Q: What surface does this minibinder cover on its target, the fructose-specific EIIB component of the PTS system from Bacillota?

Target: MGNVPNIVLTRVDNRLIHGQVATNWLKTYNANLCIVADDAVAEDSMQQTLLKLAAGNMQIRFFTIQKTIDIIYKASPSQKIAIICRTPIQVAKLVAGNVPITTVNIGNMHDDEGKKKLQRTVYADAEEIAAMKELIDKGVTVEYRMLPKDHSINMAALL

Starting binder: SPPTPDEALFVRNARELLRLVRAFPPDSRRAKRARFDFRRVMEEDLHVRILRNNGFTEGEMAEIRRGGEIAAAEGYRPQ

Co-folded model of the target and the binder:
Amino acid sequence: MGNVPNIVLTRVDNRLIHGQVATNWLKTYNANLCIVADDAVAEDSMQQTLLKLAAGNMQIRFFTIQKTIDIIYKASPSQKIAIICRTPIQVAKLVAGNVPITTVNIGNMHDDEGKKKLQRTVYADAEEIAAMKELIDKGVTVEYRMLPKDHSINMAALL
Amino acid sequence: SPPTPDEALFVRNARELLRLVRAFPPDSRRAKRARFDFRRVMEEDLHVRILRNNGFTEGEMAEIRRGGEIAAAEGYRPQ
Repeated sequence: MGNVPNIVLTRVDNRLIHGQVATNWLKTYNANLCIVADDAVAEDSMQQTLLKLAAGNMQIRFFTIQKTIDIIYKASPSQKIAIICRTPIQVAKLVAGNVPITTVNIGNMHDDEGKKKLQRTVYADAEEIAAMKELIDKGVTVEYRMLPKDHSINMAALL
Repeated sequence: SPPTPDEALFVRNARELLRLVRAFPPDSRRAKRARFDFRRVMEEDLHVRILRNNGFTEGEMAEIRRGGEIAAAEGYRPQ
């Protein structure tokens, strides 16, 4: 195993990077590299363009889940990496691929057909709940906070 | 002042989306995708300001907004 990557933040947000919410998280954790790990975005130049605008001066990369797994141990020790995913399913895949994530922040998971409300901004279907349980079973802390200043809620009690 | 490289790319991409919506049948994948992207454009005031500052007319902005509204009604999701 090469260098251990310094992953300072892993966040689930169905809008990925938007407005002041995302930049507040990135600044609070002093990230200097943001990886958007999402297979659809990795192939979508328009979405990448919009996300770059939202990220401002943040250095940002758009990778598939598998590409993130393949390259994360190649990161420089000076890189303070934030990983942003759309769903906890994607985070569970990263962990299964040995990406060294210890804590996941659940910020936004939008409502849709068949989803259960878990928190004000968090709705999850059975697959998403199973992914969060898998993360917890592997020793990953799964917390809910929409903003860095918000009270942290451990999601384990709610699943 | 001149747009940043990221702003310039966004402006060019938004121009291409308008071309696609106008050029392809309304029920085509390309037109539906372009309208979905219009919806994403209209979600943030920053995007609207950049387009206006870079030569988009109010008529073009109305076309983008209308396209986004159509996308919402269509329920199209590329992913």

A: It covers a helix displaying target M46, T49, L50 and L53, a largely hydrophobic patch with charged D44 and R15 nearby. All structures and binding effects described here are computed, not measured. Each design is compared with the baseline, the best binder so far.

Q: Binder H47, in helix 3, rests against target L50. Does the binder bind better with H47Y?

A: Yes, it is predicted to bind far better, and this becomes the baseline. The tyrosine touches target L50 and L53 and hydrogen-bonds to the L50 backbone. Its longer reach probably outweighs the hydrogen bonds lost by binder N13 and R40.

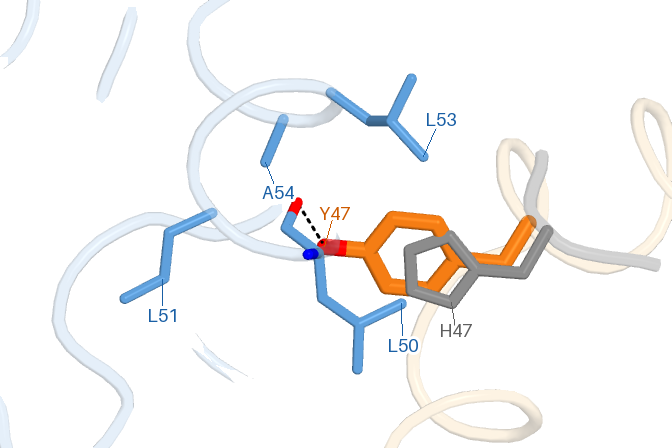
H47Y is shown with the old side chain gray, the new one orange, and target L50, L51, L53 and A54 blue. Each close-up shows one of several predicted models, with close polar atoms joined by dashes; the discussion ignores those that don't recur across predictions.

Q: Binder L17, in helix 1, grazes target M46. Should I prioritize L17N?

A: No, deprioritize it; predicted binding falls. Asparagine makes no lasting target contact, and a short polar group may be a poor neighbor for methionine.

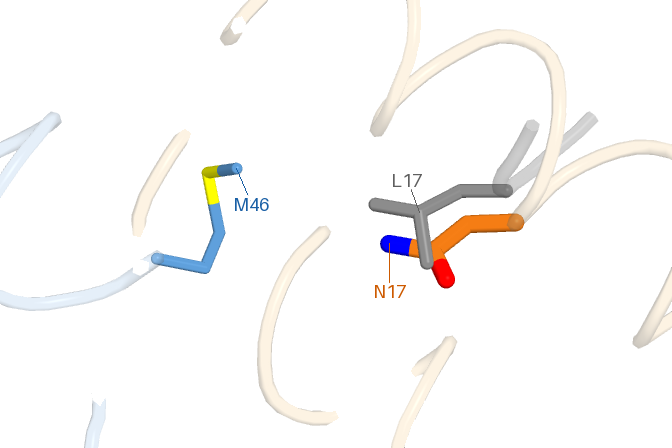
L17N is shown beside target M46.

Q: Binder F24 sits in a loop without persistent target contact. Would ordering F24A give me a better binder?

A: No, an equivalent one is expected, so F24 stays. Alanine makes no steady contact either, which likely explains the indifference.

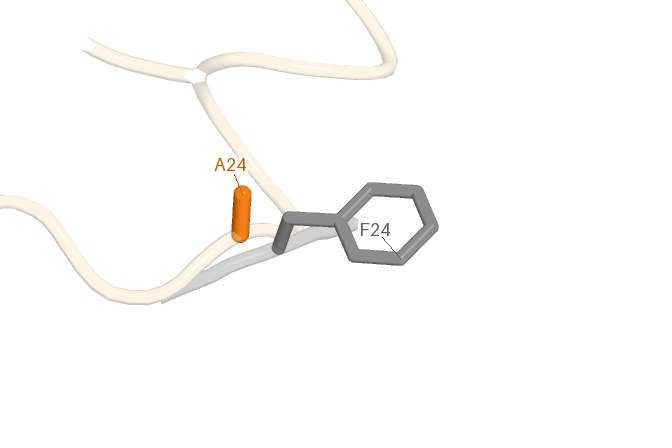
F24A is shown, with no target residue near enough to draw.

Q: Binder R40, in helix 2, brushes target Q47 and L50. Is binding better with R40Y?

A: No, it is modelled as about the same. The tyrosine lies against target R15, and several contacts form elsewhere while binder F10 leaves target M46. These changes may cancel out.

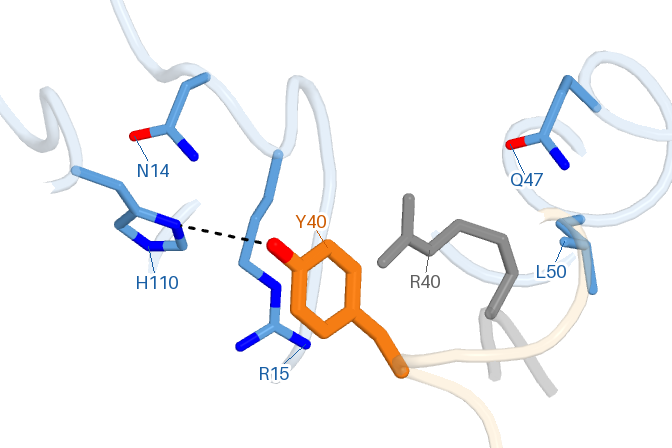
R40Y is shown among target N14, R15, Q47, L50 and H110.

Q: Binder E7, in helix 1, skims target L53. In helix 2, R33 forms a salt bridge with target D44, and E43 a backbone hydrogen bond with target R15. Should I prioritize E7M/R33Y/E43R?

A: No, predicted binding falls sharply. M7 still skims target L53, but Y33 and R43 hold no partners, and the pose shifts. Losing the salt bridge and putting positive charge near target R15 could both hurt, though their effects cannot be separated.

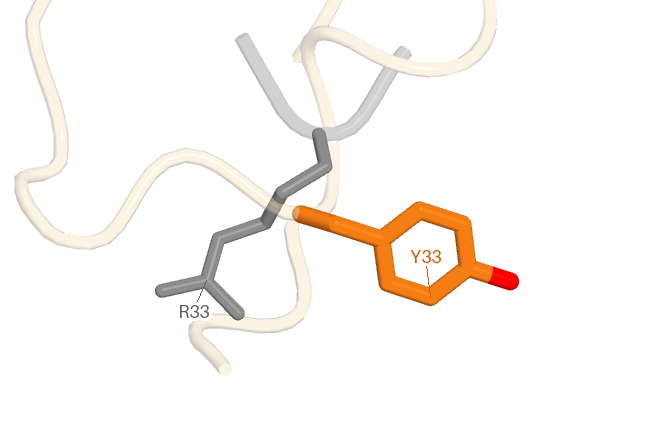
R33Y is shown with the old binder laid onto the new pose and no target residue close enough to draw.

Q: Binder D37, in helix 2, touches target M46. Would ordering D37Y give me a better binder?

A: Yes, a better one is predicted, and D37Y joins H47Y in the baseline. The ring spans target M46 and L50, although binder F10 loses M46. An aromatic side chain probably suits this greasy patch better than a carboxylate.

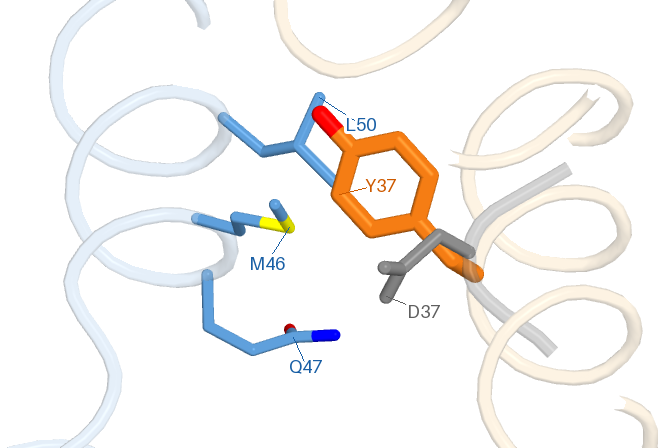
D37Y is shown with target M46, Q47 and L50.

Q: Binder L46, in helix 3, leans on target L53. Does L46R improve binding?

A: No, computed binding is worse. Arginine hydrogen-bonds to the backbone of target L53, and binder I50 loses contact with that leucine. The polar bond seems a poor substitute for hydrophobic packing at position 46.

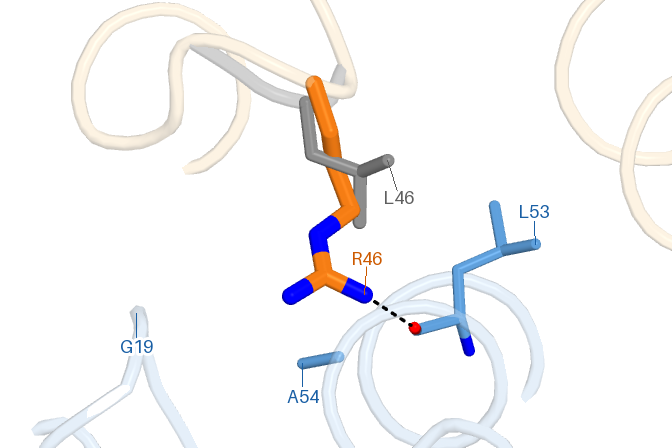
L46R is shown near target G19, L53 and A54.

Q: Binder Y37 covers target M46 and L50. Should Y37H be a priority?

A: No, predicted binding falls. Histidine keeps target M46 and hydrogen-bonds to D44, but misses L50. The smaller, more polar ring probably covers the patch less well, despite added contacts from binder F10 and N13.

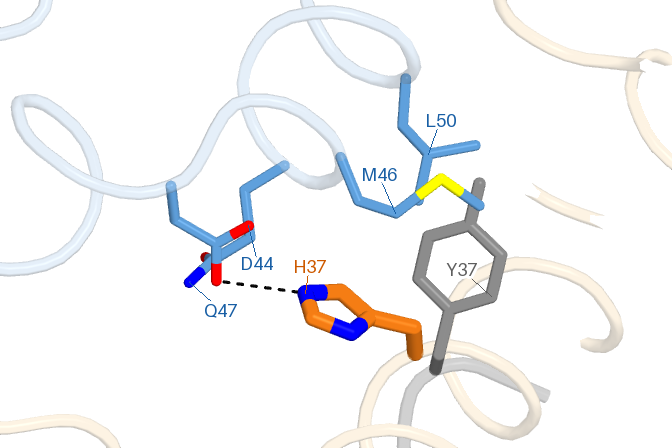
Y37H is shown with target D44, M46, Q47 and L50.

Q: In helix 1, binder F10 touches target L50 and L53, and N13 touches target M46. Binder R30, in helix 2, has no regular partner. Would F10L/N13Q/R30Q be a better binder to order?

A: No, it is predicted to be equivalent, and the baseline stands. L10 keeps both leucines, and Q13 adds a hydrogen bond to target T49, while binder Y37 trades target L50 for D44. Position 10 apparently can manage without a ring, at least in this combination.

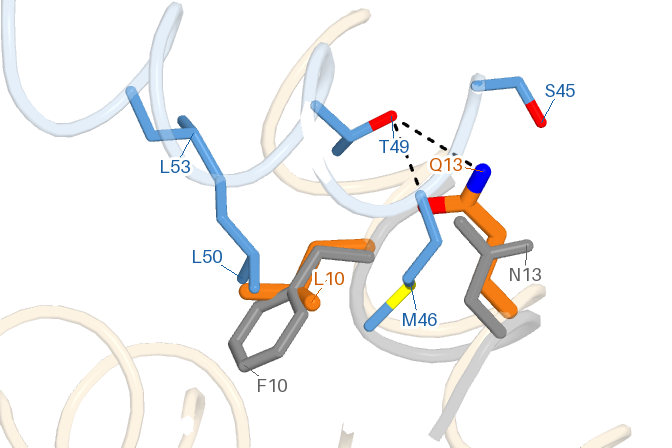
F10L/N13Q is shown with target S45, M46, T49, L50 and L53.

Q: Binder Y47 contacts target L50 and L53 and bonds to the L50 backbone. Is binding better with Y47D?

A: No, it is predicted to be far worse. No reliable bound arrangement emerges, so new contacts cannot be described. Aspartate is presumably too short for the backbone bond and costly to bury among leucines.

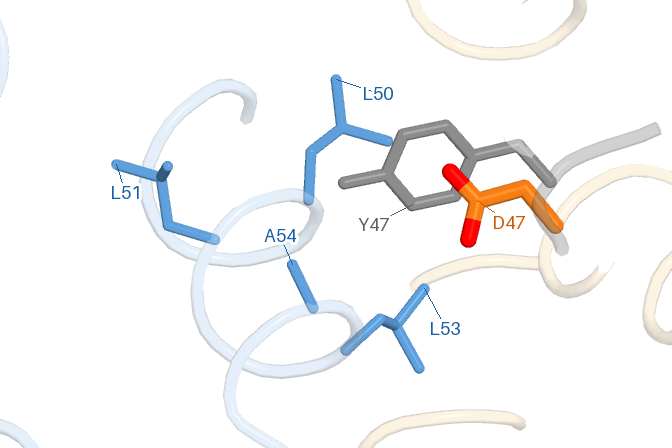
Y47D is shown with target L50, L51, L53 and A54.

Q: Binder N13 sits against target M46. Should I prioritize N13H?

A: No, modelled binding falls. Histidine touches target M46 and T49, while binder Y37 leaves target L50 and bonds to D44. That shift also accompanies N13Q in its design without a net penalty, so the contacts do not explain the decline.

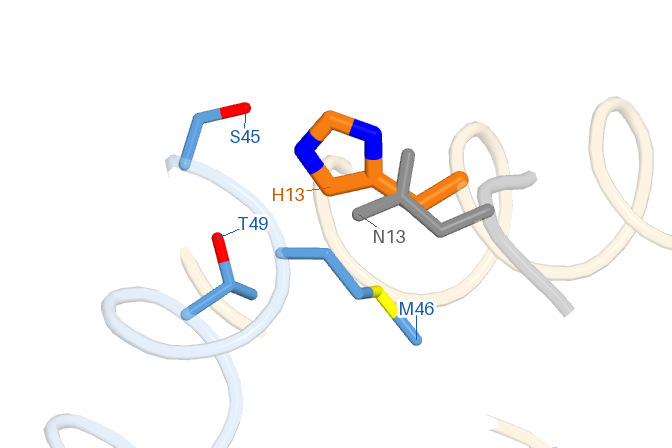
N13H is shown beside target S45, M46 and T49.

Q: Given that binder L46 rests on target L53, would ordering L46M get me a better binder?

A: No, an equivalent one is expected, so leucine stays. Methionine preserves that packing. Binder I50 loses target L53 just as with L46R, suggesting that arginine's problem lies in its own chemistry.

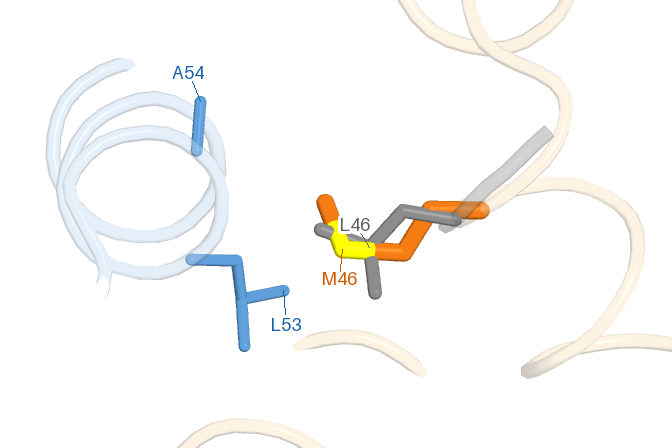
L46M is shown with target L53 and A54.

Q: Along helix 1, binder D6, L9 and N13 touch target L53, T49 and M46, respectively. Does D6Q/L9A/N13S bind better?

A: No, the prediction is worse. Q6 only grazes target T49 and L53, A9 loses its contact, and S13 keeps target M46. Binder Y37 again swaps target L50 for D44. Thinner packing along helix 1 is a plausible cause, but no single replacement can be blamed.

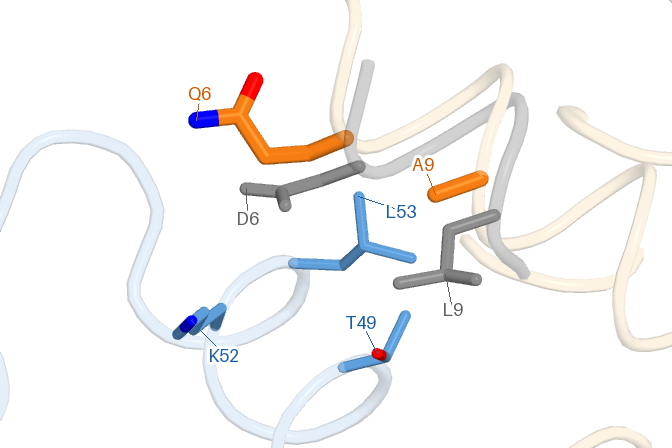
D6Q/L9A is shown with target T49, K52 and L53.

Q: Binder E44, in a loop, forms a salt bridge with target R15, touches H18 and hydrogen-bonds to the G19 backbone. Should I prioritize E44D?

A: There is no particular reason to; predicted binding is essentially unchanged. The shorter acid keeps only the bond to target G19, so the other contacts may contribute little. E44 stays.

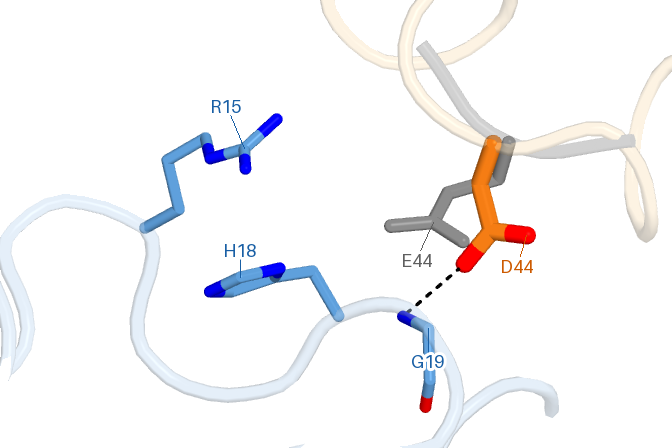
E44D is shown with target R15, H18 and G19.

Q: Binder F10 meets target L50 and L53, Y37 meets target M46 and L50, and L46 meets target L53. Would ordering F10Y/Y37F/L46F improve on what I have?

A: No, it is predicted to be a far worse binder. All three keep their partners, F46 adds target A54, and binder I50 loses target L53. These contacts do not account for so large a drop, and the responsible replacement is unknown.

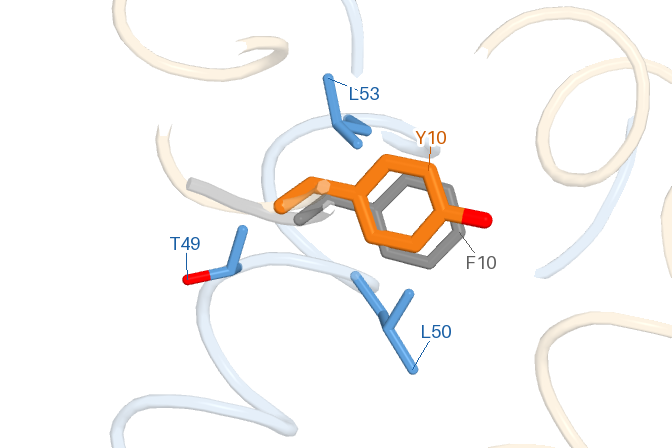
F10Y is shown with target T49, L50 and L53.

Q: Binder F10 lies on target L50 and L53, E16 in helix 1 has no stable target contact, and R40 brushes target Q47 and L50. Is binding better with F10M/E16Y/R40M?

A: Yes, computed binding is better, and all three enter the baseline. M10 keeps both leucines, Y16 reaches target M46, and M40 settles against target Q47, L50 and L51. Binder F36 gains target Q47, while binder Y47 loses target L53. Broader hydrophobic coverage probably helps, though the credit belongs to the set.

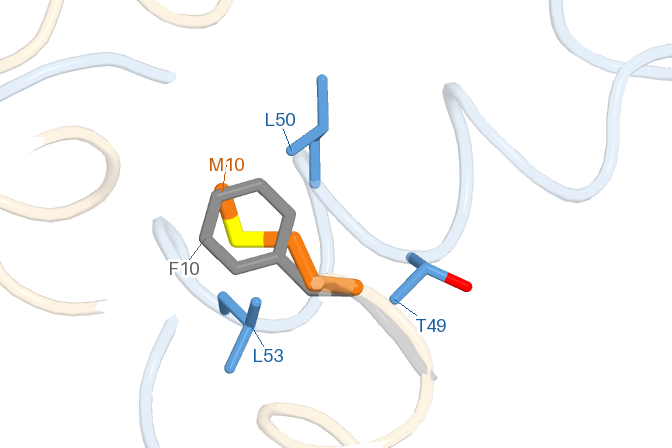
F10M is shown with target T49, L50 and L53.

Q: Binder Q79, at the chain's end, lightly touches target D39 and A40. Should I prioritize Q79M?

A: There is no particular reason to; modelled binding is about the same. Methionine touches the same pair just as lightly, probably burying little surface.

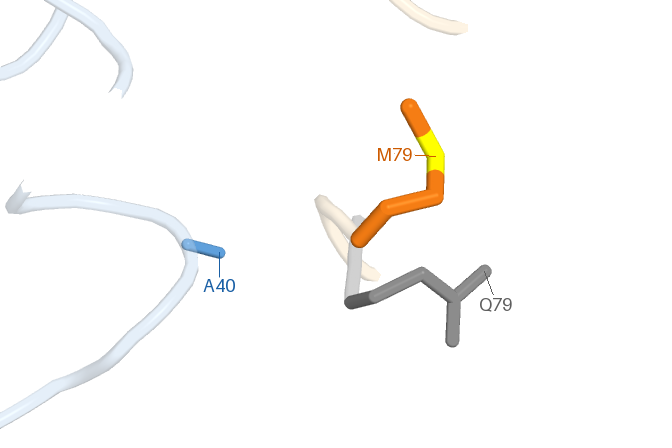
Q79M is shown beside target A40.

Q: With binder Q79 still skimming target D39 and A40, would ordering Q79L give me a better binder?

A: No, an equivalent one is predicted. Leucine only grazes target A40, again suggesting that this position is too peripheral to matter much.

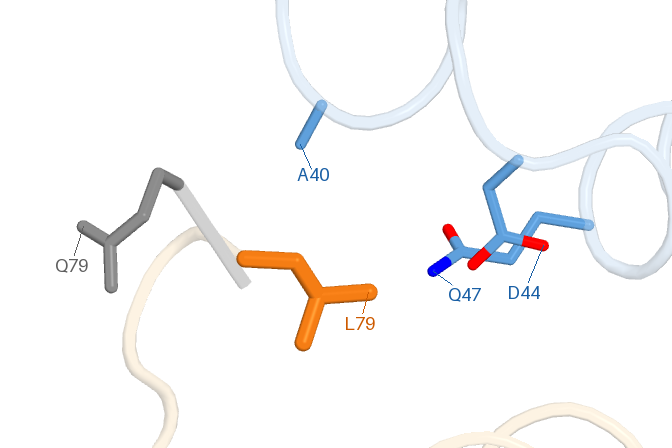
Q79L is shown with target A40, D44 and Q47.

Q: Which design is best overall?

A: The one carrying F10M/E16Y/D37Y/R40M/H47Y, which has a confidently modelled interface and is predicted to bind far better than the start.

Its sequence: SPPTPDEALMVRNARYLLRLVRAFPPDSRRAKRARFYFRMVMEEDLYVRILRNNGFTEGEMAEIRRGGEIAAAEGYRPQ

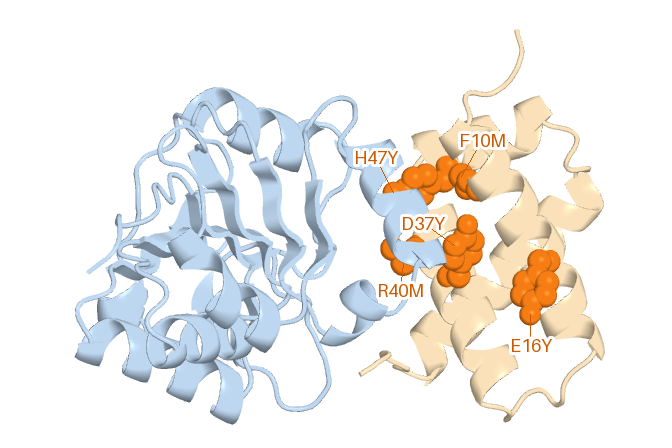
The final complex is shown with the target pale blue, the binder pale orange, and side chains that differ from the start as orange spheres.

Q: What does this target want from a binder?

A: The predictions favor broad, uncharged coverage of target M46, L50 and L53. The clearest support is for two binder tyrosines: Y47, which lies on target L50 and hydrogen-bonds to its backbone, and Y37, which spans target M46 and L50. Binder M10, Y16 and M40 are favored as a group. Position 46 suits leucine or methionine, position 17 prefers leucine to asparagine, and position 13 prefers asparagine to histidine. At the edges, the favored design pairs binder R33 with target D44, and binder E43 and E44 with target R15, although aspartate also serves at binder position 44.

The predictions argue against aspartate or histidine at binder positions 37 and 47, and against arginine at 46: an added hydrogen bond need not repay lost packing. They also disfavor the combinations that remove the charged partners at 33 and 43, trim helix 1, or introduce F10Y/Y37F/L46F together. The replacements at positions 24 and 79 offer no expected gain.